Client: The target is an AsnC family transcriptional regulator from Alphaproteobacteria.

Target sequence: MSDLIDELDARILDLIQEDASLSVADLAERVGLSPSPCWRRIKRLEDLGVIRKRVTLLDADKLGLGFEVYVSVKLSLPSRTNLEAFEACLTNWPEVVACATVTGHEDYVLRVMTSDMHAYDDFLRDKLLASDLVSGVESRIVMRTVRSTTAVPIRLTMHGESKETPKLIARDGGRQGA

Starting binder: GIIVERKDDGSVKIVAWELTPAEWEELLRLMTSYIAYAREKGMLALLRVRPAGKDKDGNPQYAYPFFVFLPGKEPKN

Modelled complex:
């Protein structure tokens, strides 16, 4: 939705996503605004729900929660009632940090975080399998995390390039297009 | 009981059934060890849980096949 945000909004959002501790004054300085118009843009983005929440990100490995599993779940009977019952259980399972419905033979994919294999097994037996809703589980153990980000790739929605290609111009002092 | 099957390519299958609490702890130690092995060898690890009926008291039972395998060689069963 390029009409929802403009280029300055996008720059503010990128800065906030990388470092939420920046003050309004810091943000304004970095994007070339005075603090009042910067604050109004941030407020508008909050009111629209584009800025949804502010959180602190933690290092799970350093906290001893480095055992991560992507879990495919098949329900015994995927009726609407049973789907709703399973999804309600998720709110009581802090080990489950993400859950999505996916295409394919399984009903859900979960991202699960525990301290080690023993703790994962406790979750599996005492919580996931204990619900009586589940007929199968495939636990794909994360061997190494290659890339992980919370950033939304805002720039994929911004179309600001003209198709008229500039000619190269030799210049004293050197300059690129702006 | 616990059986560890190792193939020529270094892949592993663990089959376990009718486990006592002590055997369960041994299974957890084996899986932990083979996850470390898989990481060292650039292999993948997968635990499949399937229903396996009920015991004499009516409690649900599960089969816990565990696999270590080369990328692209995921076991079908």
């Amino acid at each position: 939705m390029s009409d929802l945000i403009d280029e300055l909004d996008a720059r503010i959002l990128d800065l906030i996503q990388e470092d939420a501790s920046l003050s309004v004054a810091d943000l304004a300085e970095r994007v070339g605004l005075s603090p009042s118009p910067c604050w109004r843009r941030i407020k508008r983005l909050e009111d629209l729900g584009v800025i949804r929440k502010r959180v602190t990100l933690l290092d799970a490995d350093k906290l001893g929660l480095g055992f991560e599993v992507y879990v495919s779940v098949k329900l015994s009977l995927p009726s609407r009632t049973n789907l709703e019952a399973f999804e309600a259980c998720l709110t009581n399972w802090p080990e489950v940090v993400a859950c999505a419905t996916v295409t394919g033979h399984e009903d859900y994919v979960l991202r699960v975080m525990t301290s080690d294999m023993h703790a994962y097994d406790d979750f599996l037996r005492d919580k996931l399998l204990a619900s009586d809703l589940v007929s199968g589980v495939e636990s794909r153990i994360v061997m190494r995390t290659v890339r992980s980000t919370t950033a939304v790739p805002i720039r994929l929605t911004m179309h600001g390039e003209s198709k008229e290609t500039p000619k190269l111009i030799a210049r004293d002092g050197g300059r690129q297009g702006a | 009981g616990i059986i560890v099957e190792r193939k020529d390519d270094g892949s592993v299958k663990i089959v376990a059934w009718e486990l006592t609490p002590a055997e369960w702890e041994e299974l957890l130690r084996l899986m932990t060890s083979y996850i470390a092995y898989a990481r060292e060898k650039g292999m993948l690890a997968l635990l499949r849980v399937r229903p396996a009926g009920k015991d004499k008291d009516g409690n649900p039972q599960y089969a816990y096949p565990f696999f270590v395998f080369l990328p692209g060689k995921e076991p079908k069963n």

Consultant: Every structure and binding outcome here is a computed prediction, not a measurement.

Client: The first variant changes the binder's L to N at position 47 and V to W at position 49. What happens?

Consultant: Predicted affinity is far lower. In the starting design, our template, these residues pair their strand with the target's through backbone hydrogen bonds to S139 and V137, and binder V49 rests against target L129. The variant has no reliable docked position. Added polarity or bulk may disrupt that pairing.

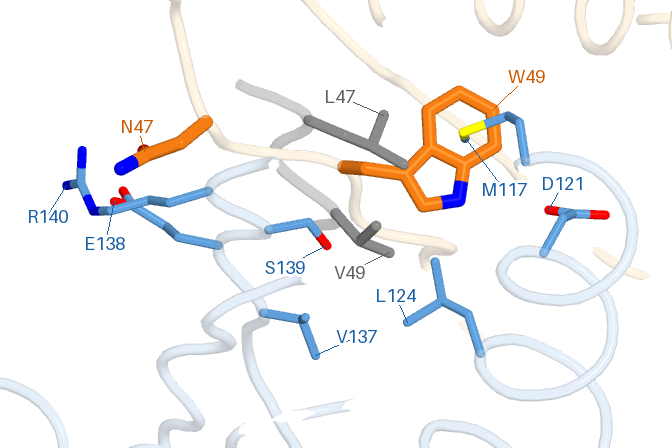
L to N at position 47 and V to W at position 49, overlaid on the template's pose near target V137 and S139, with old side chains gray, new ones orange and target residues blue. Dashes in these pictures mark polar contacts in a single prediction; the text counts only contacts that most of the models share.

Client: What about L to I at position 46 and R to N at position 48?

Consultant: A predicted loss. Position 46 still lies against target E138 and R140, but asparagine gives up the arginine's salt bridge to E138, making it the likelier cause.

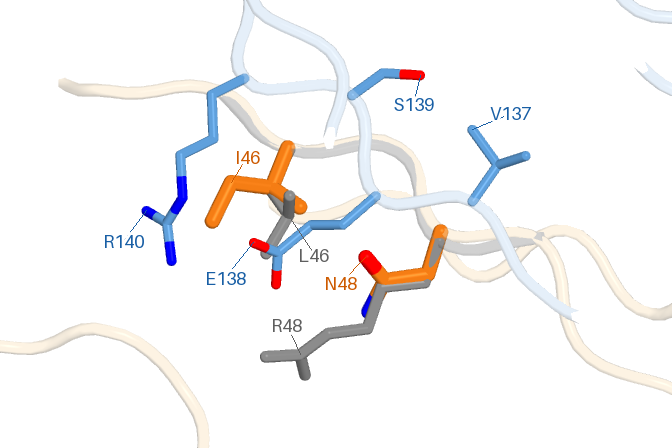
L to I at position 46 and R to N at position 48, near target E138 and R140.

Client: And L to P at position 47, with Y to Q at position 64?

Consultant: The predicted loss is large, and no convincing complex forms. Binder Y64 only grazes the target in the template, whereas L47 bonds to target S139 through the backbone. Proline lacks an amide hydrogen and distorts strands, so it plausibly spoils the pairing.

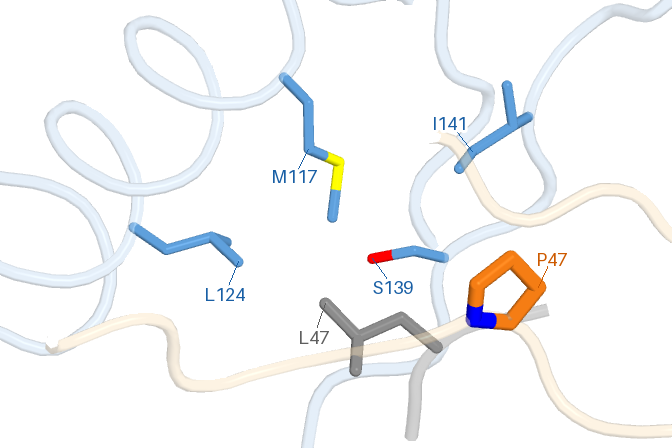
L to P at position 47, near target S139 and I141.

Client: How do A to M at position 45 and P to Q at position 51 fare?

Consultant: Predicted affinity is much lower, with the binder's placement uncertain. Its A45 normally pairs with target I141 and nestles against M143, while its P51 meets target S135. Methionine may not fit the alanine's space, though either change could be responsible.

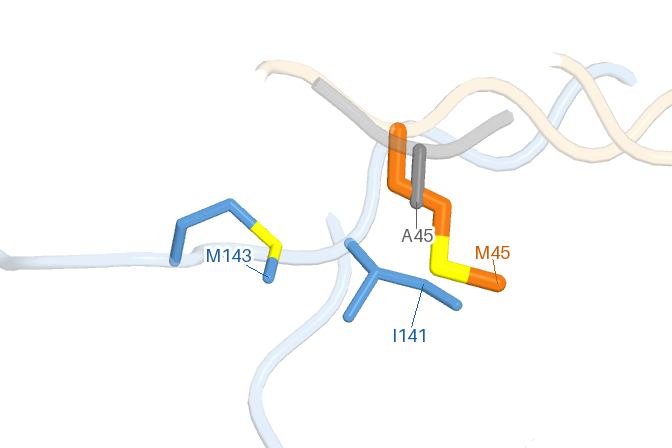
A to M at position 45, near target I141 and M143.

Client: What follows from R to A at position 39 and L to Q at position 46?

Consultant: A large predicted loss, with no dependable binding mode. In the template, R39 hydrogen-bonds to the backbone of target V142 and touches M143, and binder L46 covers target E138 and R140. Losing reach at 39 and nonpolar surface at 46 could both matter.

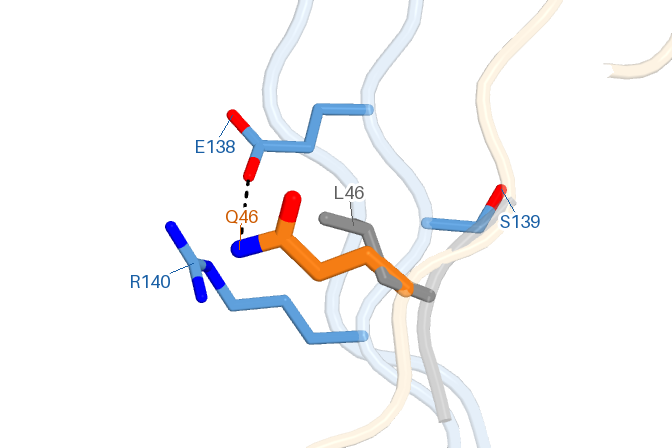
L to Q at position 46, near target E138 and R140.

Client: What about W to R at position 24 and R to K at position 39?

Consultant: Predicted affinity is higher, and this becomes the template. On the binder's helix, W24 hydrogen-bonds to target D121; arginine instead forms salt bridges with both D121 and D122, despite the target's positive R125 nearby. Binder Y64 also gains a hydrogen bond to D121. The lysine still touches target M143 but loses the V142 bond. Matching the acidic patch probably drives the gain, though neither change appears alone.

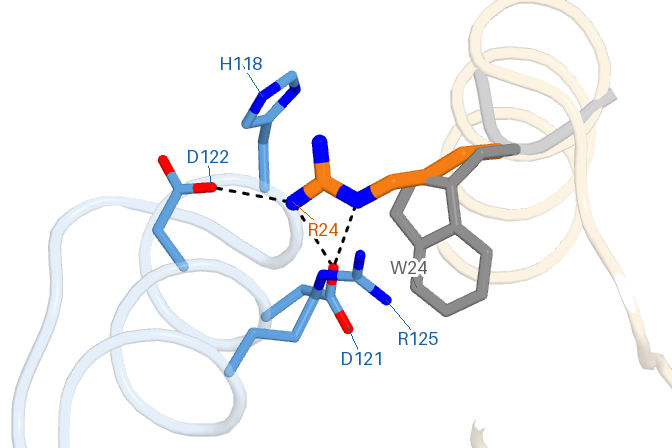
W to R at position 24, near target D121, D122 and R125.

Client: And L to Q at position 28, with Y to D at position 64?

Consultant: That brings a large predicted loss and no trustworthy docking. The template's L28 sits against target H118 and D121, and its Y64 hydrogen-bonds to target D121 and R125. Glutamine may weaken the packing, while aspartate could repel D121.

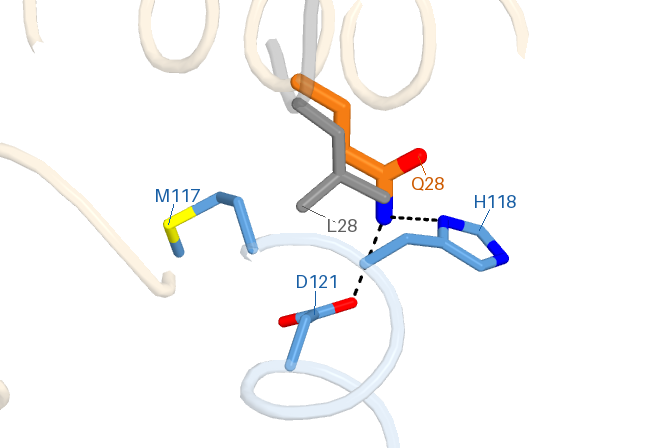
L to Q at position 28, near target M117, H118 and D121.

Client: How about A to E at position 22 and Y to F at position 62?

Consultant: Predicted affinity is essentially unchanged, so the template stays. Neither residue at 22 makes lasting target contact. At 62, either ring leans on target R125 and L129, suggesting the hydroxyl is dispensable.

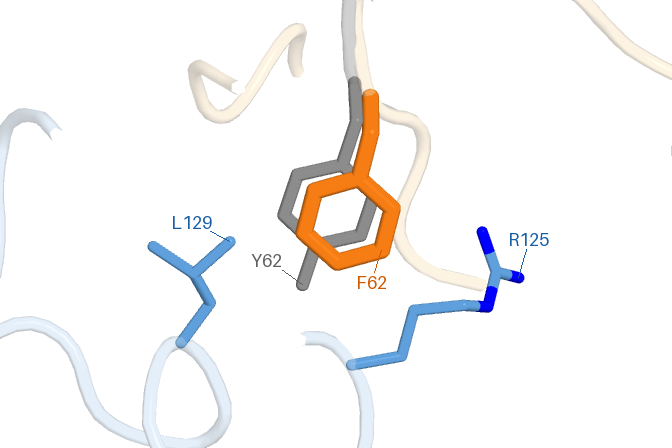
Y to F at position 62, near target R125 and L129.

Client: What do I to V at position 35 and L to A at position 44 do?

Consultant: They leave predicted affinity about level and are not kept. The shorter valine retains target I141 but loses F67, and position 44 still only brushes target M143. New contacts from binder V49 and P51, to target L124 and L129 respectively, may compensate.

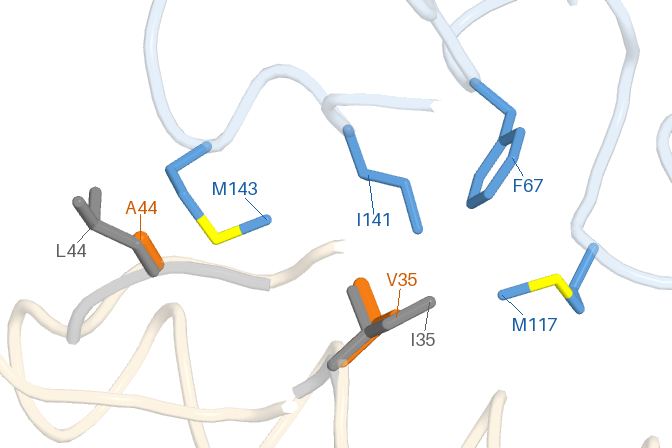
I to V at position 35 and L to A at position 44, near target F67, I141 and M143.

Client: And G to M at position 1, with Y to F at position 62?

Consultant: No appreciable predicted gain or loss, and neither is adopted. Position 1 stays out of the interface, and phenylalanine again preserves the ring's contacts with target R125 and L129.

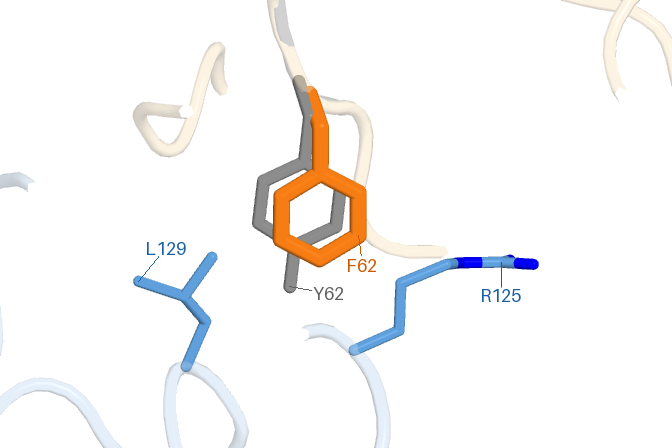
Y to F at position 62, beside target R125 and L129.

Client: What about L to V at position 44 and E to W at position 74?

Consultant: Predicted affinity is lower. Position 44 remains marginal, but the binder's loop residue E74 loses its salt bridge to target R140. Tryptophan lies against target E138 and R140 instead, apparently a poor substitute for charge pairing.

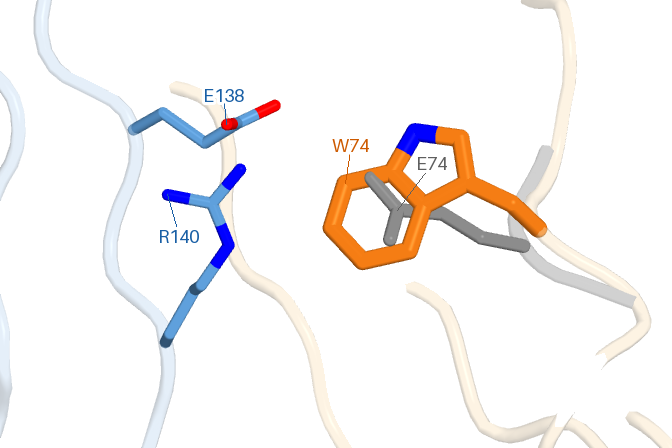
E to W at position 74, near target E138 and R140.

Client: How do L to I at position 46 and P to I at position 65 fare?

Consultant: A large predicted gain makes this the template. Position 46 keeps the same target partners, E138 and R140, and position 65 has no consistent partner before or after. Binder P51 now reaches target L129, and binder R48 no longer sits near target R140's like charge. These shifts hardly explain the size of the gain. Removing a proline may steady the binder's own sheet, but that is inference.

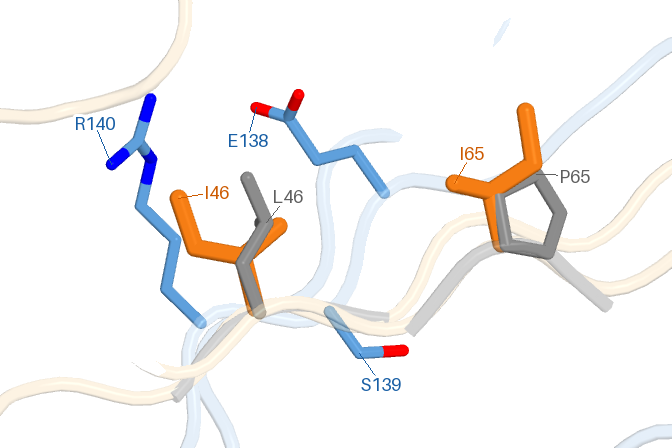
L to I at position 46 and P to I at position 65, with target E138, S139 and R140.

Client: And R to I at position 24, with L to F at position 28?

Consultant: Predicted affinity is far lower. Isoleucine loses the salt bridges to target D121 and D122, while phenylalanine keeps D121 but loses the target's M117 and H118. Binder Y64 also stops resting against D121. Both charge and fit probably suffer.

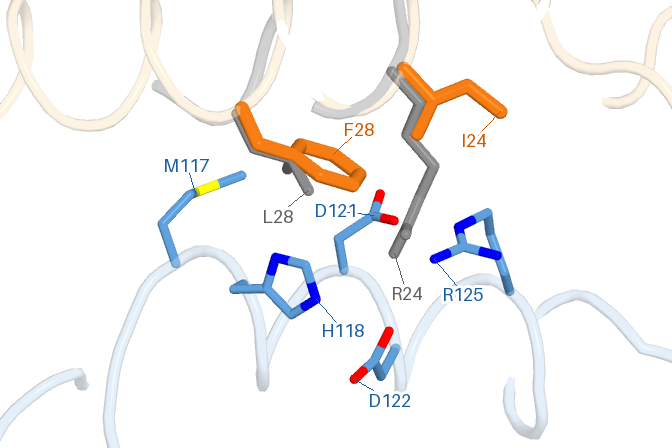
R to I at position 24 and L to F at position 28, near target H118, D121 and D122.

Client: What happens with L to K at position 28 and L to W at position 44?

Consultant: The result is a predicted loss. Lysine gains a salt bridge to target D122 but loses M117, while tryptophan, like leucine, only skims target M143. Nonpolar packing may be worth more at 28 than another charge pair.

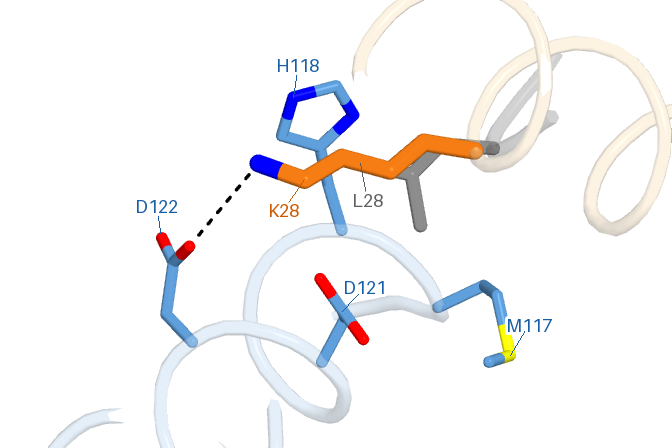
L to K at position 28, near target M117 and D122.

Client: How about A to W at position 38 and R to N at position 48?

Consultant: Predicted affinity comes out lower. Position 38 scarcely reaches target M143 with either residue. Asparagine touches target E138 without the salt bridge, echoing the earlier loss involving this change.

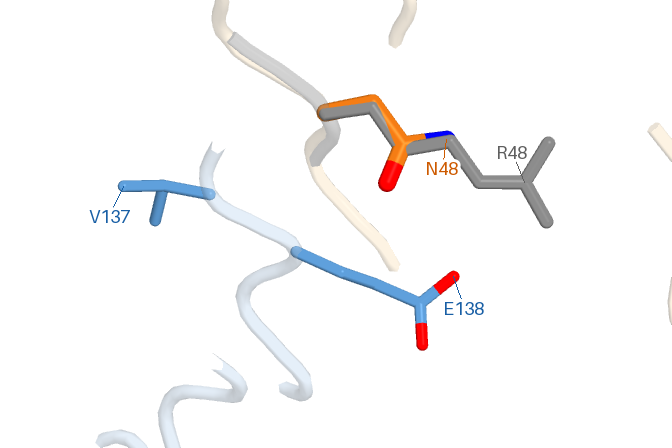
R to N at position 48, near target V137 and E138.

Client: And E to N at position 25, with V to M at position 49?

Consultant: Predicted affinity holds roughly steady, and the template stands. Asparagine drops the hydrogen bond to target H118. Methionine keeps the backbone pairing with target V137 and extends its packing from L129 to L124 and R125. Elsewhere, binder L28 and P51 lose some contact, so the effects may cancel.

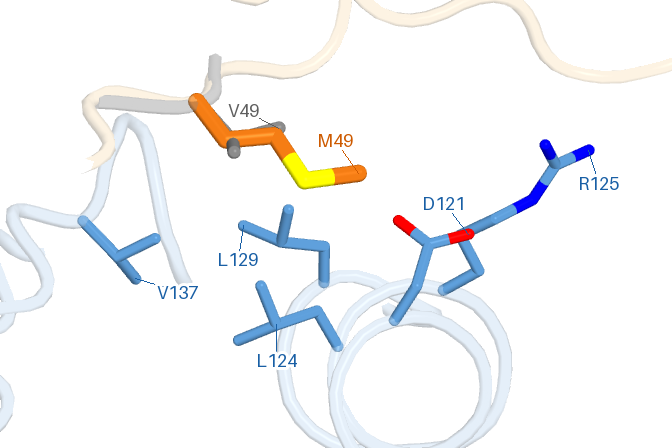
V to M at position 49, near target L124, R125, L129 and V137.

Client: What about L to I at position 28 and I to L at position 46?

Consultant: Predicted affinity is about the same, so neither is carried forward. Both positions keep their target partners. Since restoring leucine at 46 appears harmless, the earlier gain more likely comes from position 65, although no variant isolates it.

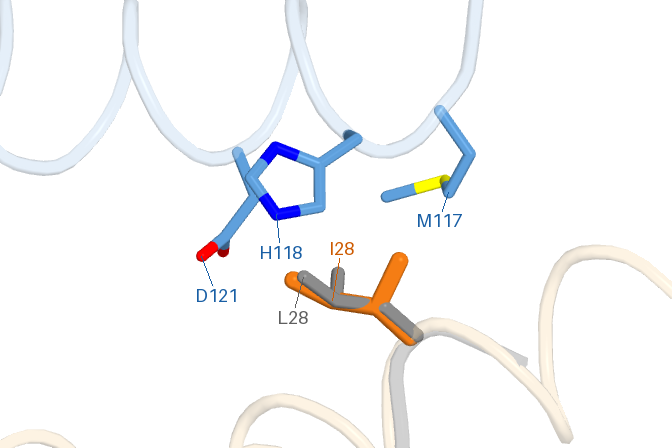
L to I at position 28, near target M117, H118 and D121.

Client: Which design is best overall?

Consultant: The current template, with R24, K39, I46 and I65. Its predicted affinity is far higher than the starting binder's, and its interface is modelled with confidence.

Final binder: GIIVERKDDGSVKIVAWELTPAEREELLRLMTSYIAYAKEKGMLAILRVRPAGKDKDGNPQYAYIFFVFLPGKEPKN

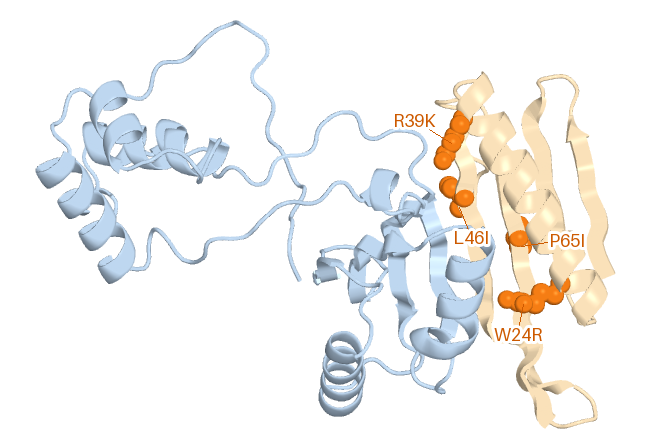
The final complex, with the target pale blue, the binder pale orange and side chains that differ from the start as orange spheres.

Client: So what does this target want from a binder?

Consultant: The predictions favor a strand whose positions 45, 47 and 49 pair with target I141, S139 and V137. That strand appears to suit small alanine at 45, leucine or isoleucine at 46, leucine at 47, and valine or methionine at 49.

Around it, they favor complementary charges: binder R24 for target D121 and D122, binder R48 for target E138, and binder E74 for target R140. The binder's helix supplies medium nonpolar side chains at 28, 31 and 35 for the target's M117, F67 and I141, and a long one at 39 for M143. An aromatic ring at binder position 62, tyrosine at 64 and probably a strand-friendly residue at 65 complete the pattern.

They disfavor proline or asparagine at 47, much extra bulk at 45 or 49, polar or aromatic residues at 28, an acid at 64, and removal of those salt bridges. Because the changes come in pairs, each single-position preference remains an inference.